# Changing a minibinder against a Pop8-like protein, one residue at a time

The target is the Ribonucleases P/MRP subunit Pop8-like domain-containing protein of Arctia plantaginis, or possibly one domain of it.

Target sequence: MSSQYYYLDIETSTELNALTVRRSIEVAAKSIFGECGAAELNVDVLRSEGRRALLRVHEEKLRKLWAALTLAASELRVLKHSPSLQALI

Starting binder: NKKKKKKKLKEYRKILRRLLRFFRKKIKKMAKEVKKEQGEEFEDEEYTEEELIELVEYVKENANLSENDQAAIDVILDILEEIIEAAQ

Backbone model:
């Protein structure tokens, strides 16, 4: 039995590819939670196209990720999140 | 165990300090806006960690918060709760 995933719909300040989005997330998370805390988030960047990105994270890590993006990732903005990927498409 | 609790307390205080550092400008801005709406003045000072936490609680109760700001505030208060539990 695995924990449920949540998906986040992200707006970016400029066109960023998936690797740049991942790096921005890692920098933000490390700046707050440290290297080990950031690694434990295990965030997947599923898609990055234009000024939008789609992330996936386990339910129990959602609030930490959300806070890190809000506080420490000025180039990324959370628009919405859902346990249903279909609800975000 | 007392040694594990002490390490957890130290780590969570570091996280709280970082969260407050990142949010400090925005918390002050929101508090200033609430005070302005109430016809009161807000003093823009250097606040201690305890004073910043009080300001976070003030903003949570009185400001119109976006979902993103609410998520950040919720994590700050969750970490504070963990610190209180670890200190007991």
């Amino acid at each position: 039995m695995s924990s449920q995933y949540y998906y986040l719909d992200i707006e970016t300040s400029t066109e960023l590819n998936a690797l740049t989005v991942r790096r921005s997330i890692e920098v933000a998370a490390k700046s707050i939670f440290g290297e080990c805390g950031a690694a434990e988030l295990n965030v997947d960047v599923l898609r990055s196209e234009g000024r939008r990105a789609l992330l996936r994270v386990h339910e129990e890590k959602l609030r930490k990720l959300w806070a890190a993006l809000t506080l420490a990732a000025s180039e990324l903005r959370v628009l919405k999140h859902s346990p249903s990927l279909q609800a975000l498409i | 165990n007392k040694k594990k609790k002490k390490k957890k307390l130290k780590e969570y205080r570091k996280i709280l300090r970082r969260l407050l550092r990142f949010f400090r400008k925005k918390i002050k801005k929101m508090a200033k806006e609430v005070k302005k709406e109430q016809g009161e003045e807000f003093e823009d000072e250097e606040y201690t960690e305890e004073e910043l936490i009080e300001l976070v609680e003030y903003v949570k109760e009185n400001a119109n918060l976006s979902e993103n700001d609410q998520a950040a505030i919720d994590v700050i208060l969750d970490i504070l709760e963990e610190i209180i539990e670890a200190a007991q």

Every structure here, and every gain, loss or tie in binding, is computed rather than measured.

## Step 1

What does N to D at position 68, in the binder's third helix, do to the starting design?

Computed binding goes down, and the starting design remains the incumbent, the best so far. N68 lies against target T70 and hydrogen-bonds to target W66 and the backbone of V78. Aspartate keeps the first two contacts but loses the backbone bond, probably because it lacks asparagine's amide hydrogens to donate.

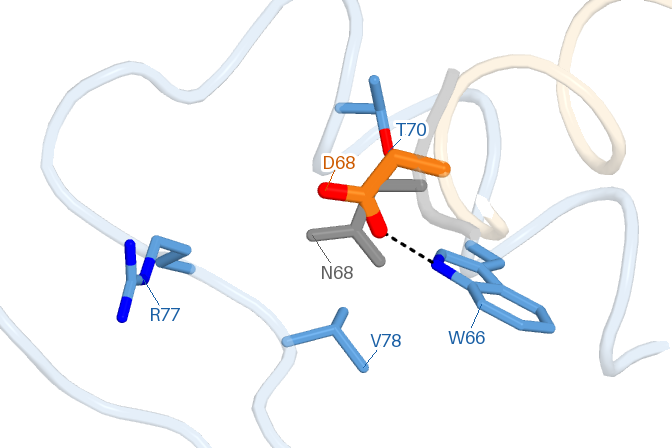
N to D at position 68 beside target W66, T70, R77 and V78, with the old side chain gray, the new one orange and target residues blue. Only one of the repeated predictions is pictured each time, with dashes for its possible hydrogen bonds; a bond that most other predictions lack is treated as absent in the text.

## Step 2

How does F to E at position 23, in the first helix, fare?

It is predicted to be very damaging and is dropped. The ring of F23 rests on target L71, whereas the glutamate variant cannot be placed reliably on the target. A charged group is probably a poor partner for that nonpolar leucine.

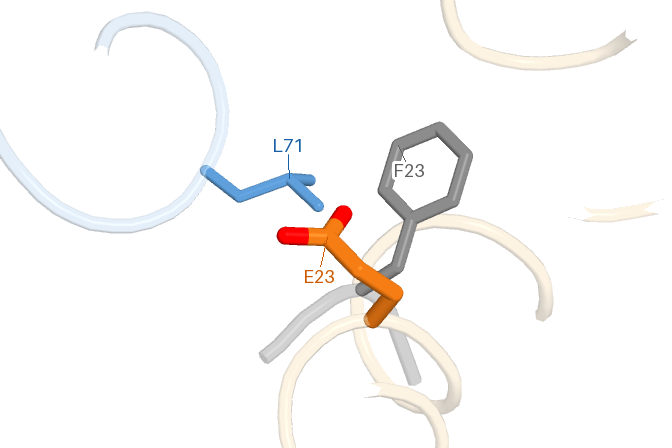
F to E at position 23 near target L71, with the variant laid onto the incumbent's pose.

## Step 3

What comes of A to V at position 71, in the third helix?

The variant is predicted to bind more tightly and becomes the incumbent. Both alanine and valine touch target W66, so the partner is the same. Valine's two extra methyl groups plausibly cover more of the broad tryptophan ring.

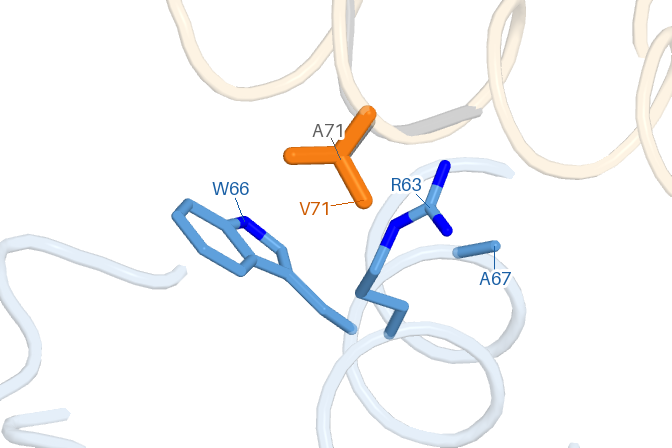
A to V at position 71, with target R63, W66 and A67.

## Step 4

Does D to S at position 78, further along that helix, make a difference?

It is predicted to be harmless, but brings no gain and is not kept. D78 forms a salt bridge with target R63, while serine makes no lasting contact. The bridge seems to add little, perhaps because water competes for both charges.

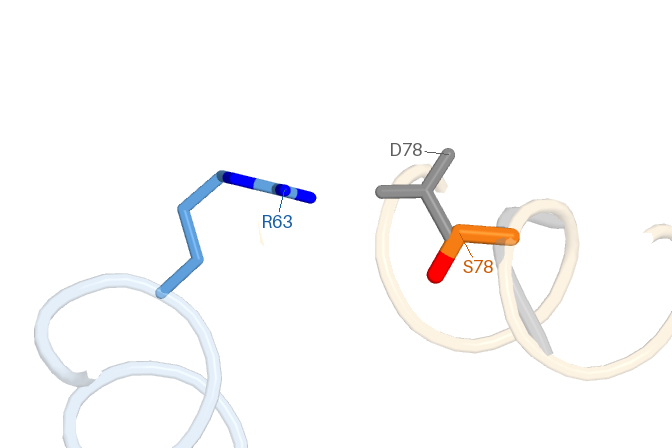
D to S at position 78, with target R63.

## Step 5

What happens with N to F at position 68?

Computed binding falls steeply, so asparagine stays. Its hydrogen bonds to target W66 and V78 are ones a phenylalanine side chain cannot make, and the ring may also be too bulky. The variant has no dependable bound structure against which to check either idea.

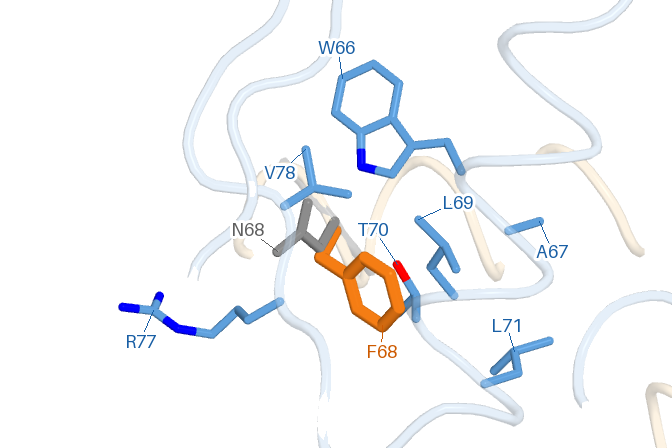
N to F at position 68, laid onto the incumbent's pose near target W66, T70 and V78.

## Step 6

How does the first helix take I to S at position 15?

The variant is predicted to bind much more weakly and is set aside. I15 sits against target F33, which the small, polar serine only grazes. Binder R18 also loses its hold on target I32, while new contacts form around target T70 and L71. Isoleucine's nonpolar bulk appears to help seat this end of the helix.

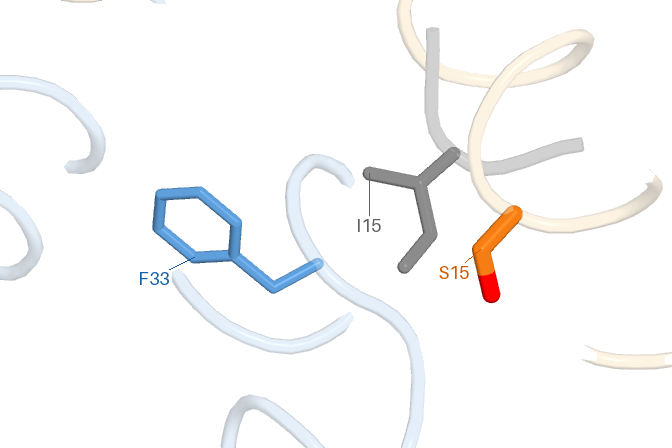
I to S at position 15 near target F33, with the old binder laid onto the new pose.

## Step 7

What about L to M at position 19, one turn along?

This change is predicted to be advantageous and joins V71 in the incumbent. Leucine touches target I32; methionine reaches both I32 and L71, and binder A72 gains a contact with target T70. The longer, more flexible side chain probably fills the space between two nonpolar target residues better.

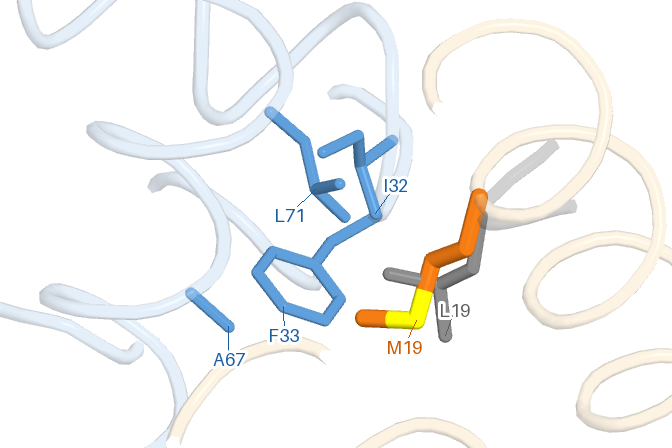
L to M at position 19, with target I32, F33, A67 and L71.

## Step 8

With M19 and V71 in place, what does N to D at position 68 do?

It is far inferior by the score, and the incumbent stands. Aspartate still bonds to target W66 and picks up a contact with T70, but again gives up the bond to the V78 backbone. The same loss in two backgrounds strengthens the inference that this site needs a hydrogen-bond donor.

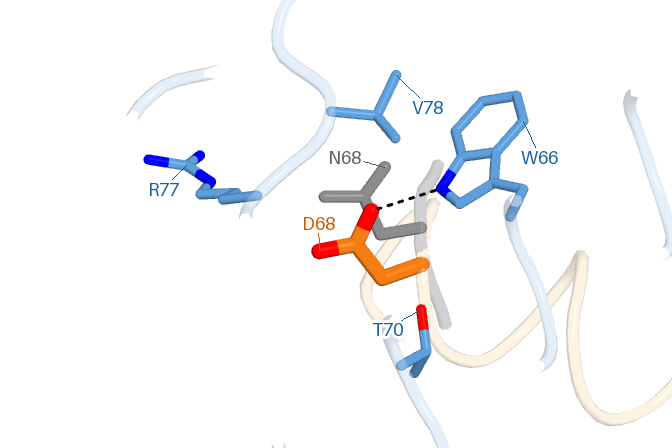
N to D at position 68 in the updated binder, with target W66, T70, R77 and V78.

## Step 9

What follows from R to K at position 18, in the first helix?

Computed binding goes down sharply, and arginine is retained. R18 lies against target I32 and hydrogen-bonds to its backbone, whereas lysine only brushes target K30 and S31. Binder M19 and F22 also shed contacts, although others appear at target T70 and L71. Since the charge is unchanged, arginine's reach and hydrogen-bonding geometry are probably what count.

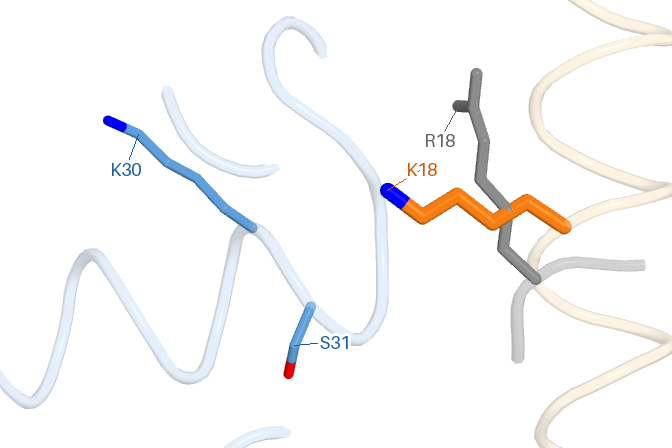
R to K at position 18 near target K30 and S31, with the old binder laid onto the new pose.

## Step 10

Where does D to E at position 78 leave the design?

It is about level by the score, so D78 stays. The longer glutamate makes the same salt bridge with target R63. Together with the serine result, this suggests an undemanding position.

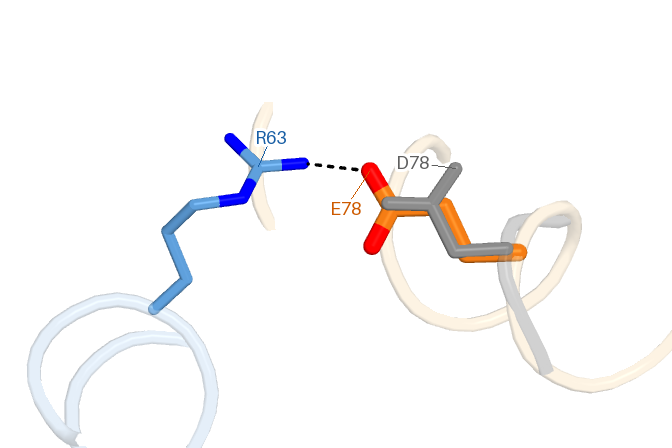
D to E at position 78, with target R63.

## Step 11

How does F to L at position 23 turn out?

It is predicted to be very harmful and is discarded. Leucine hardly reaches target L71, on which phenylalanine rests, and binder I15 and R18 lose their contacts with target F33 and I32. New contacts made by binder K26 and N68 evidently do not compensate. With glutamate also disfavored, the position seems to need the ring's size and shape as well as nonpolar character.

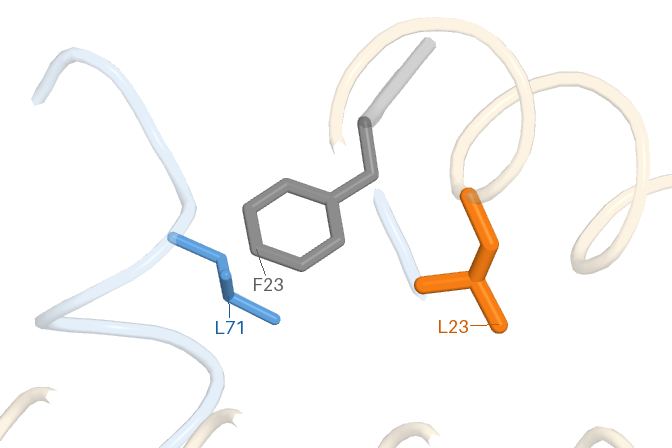
F to L at position 23 near target L71, with the old binder laid onto the new pose.

## Step 12

And F to K at position 22, next door?

The change is predicted to be tolerated, with no clear gain, and the incumbent keeps F22. Phenylalanine touches target S31, I32, L71 and A72; lysine retains only L71 and A72. Its hydrocarbon stem may stand in for part of the ring, but the contacts do not explain why the loss costs so little.

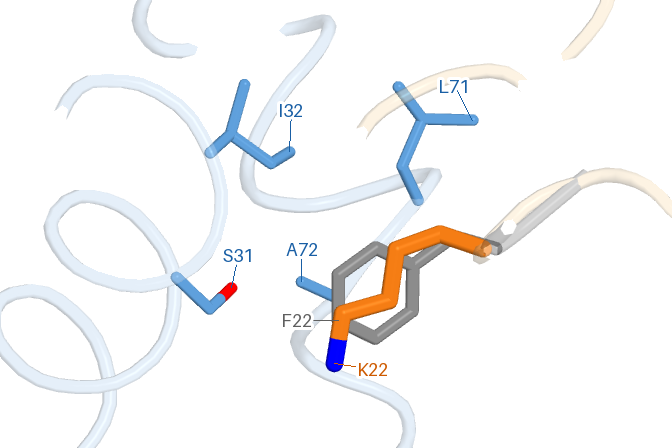
F to K at position 22, with target S31, I32, L71 and A72.

## Step 13

What is the effect of A to L at position 72, in the binder's third helix?

The variant is predicted to bind far more weakly and goes no further. Alanine's methyl group tucks against target T70 and L71, and with leucine no trustworthy arrangement of the complex emerges. There is probably too little room for the larger side chain.

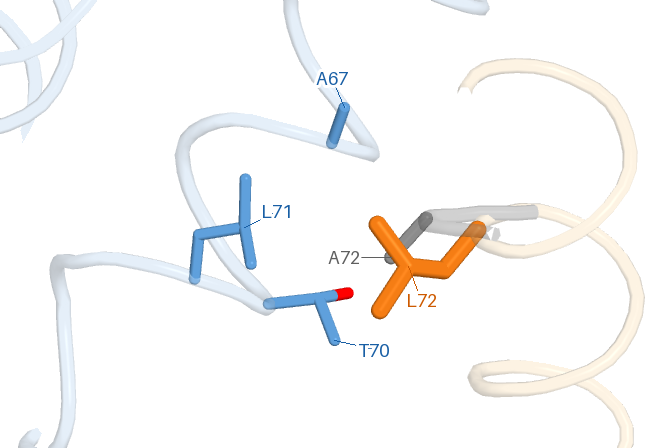
A to L at position 72, with target A67, T70 and L71.

## Step 14

Does E to D at position 45, in a binder loop, matter?

Computed binding is essentially unchanged, and E45 remains. Neither residue is in steady contact with the target, so shortening the side chain while keeping its charge presumably leaves the interface alone.

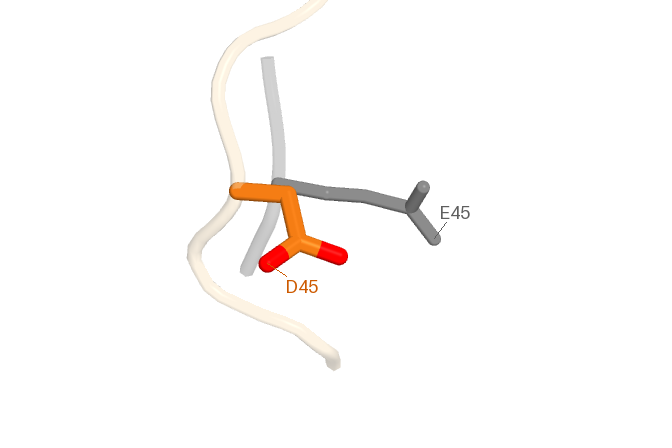
E to D at position 45, with no target residue near enough to draw.

## Step 15

How does V to T at position 71 compare with the incumbent?

It is inferior by the score, so valine is kept. The two residues have similar shapes and both touch target W66, but threonine has a hydroxyl in place of one methyl. Valine's edge over both alanine and threonine suggests that nonpolar surface against the tryptophan is what helps.

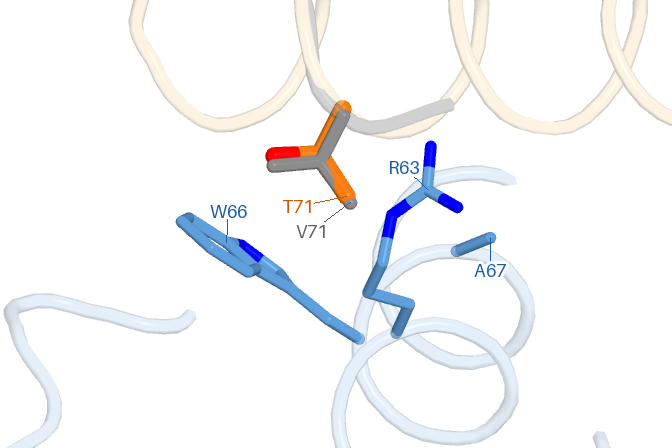
V to T at position 71, with target R63, W66 and A67.

## Step 16

What does E to N at position 11, in the first helix, bring?

It is predicted to be highly damaging, and the incumbent holds. Neither residue has a stable target contact, so direct contacts do not explain the result. Nearby, however, binder I15 and R18 let go of target F33 and I32, while binder F23, K26 and N68 gain contacts. Asparagine suits helices less well than glutamate and removes a charge from a lysine-rich stretch, so it may unsettle the helix.

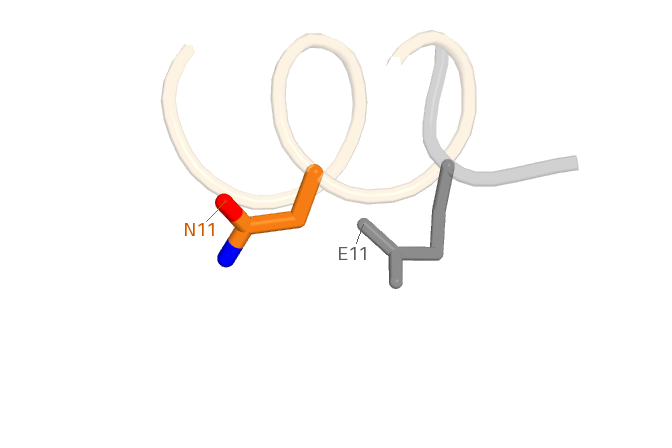
E to N at position 11, with the old binder laid onto the new pose and no target residue near enough to draw.

## Which design comes out best?

The best design carries A to V at position 71 and L to M at position 19. It is predicted to bind much more tightly than the starting binder, and its interface is modelled with confidence.

Final binder: NKKKKKKKLKEYRKILRRMLRFFRKKIKKMAKEVKKEQGEEFEDEEYTEEELIELVEYVKENANLSENDQVAIDVILDILEEIIEAAQ

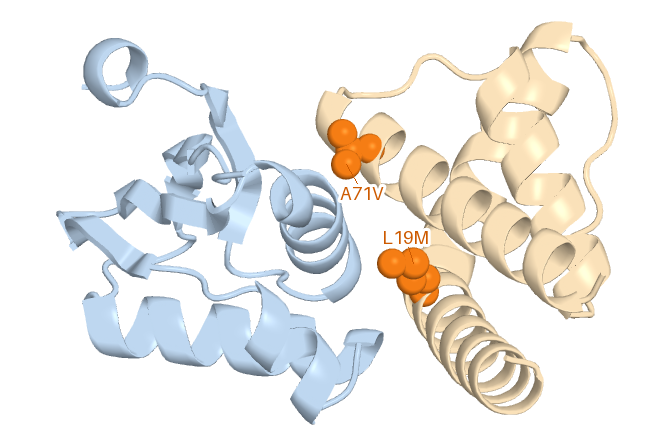
The final complex, with the target pale blue, the binder pale orange and the changed side chains, M19 and V71, as orange spheres.

## What does this target want from a binder?

The predictions favor two helices that cover a largely nonpolar patch. On the first, that means isoleucine at 15 against target F33, methionine at 19 spanning target I32 and L71, and an aromatic ring at 23 on L71. On the third, they favor nonpolar valine at 71 against target W66 and a small alanine at 72. Hydrogen bonds to the target's backbone also appear important, from binder R18 to I32 and from binder N68 to V78.

Binder positions 22, 45 and 78 tolerate the replacements tried. Binder E67 and V75 also touch the target, but their contributions are untested.

The predictions disfavor polar residues at 15, 23 and 71, added bulk at 72, and the loss of the donor at 68. Even mild-looking changes, such as lysine at 18 or leucine at 23, carry a large computed cost. They also favor glutamate over asparagine at 11, a position that may support the interface without touching the target.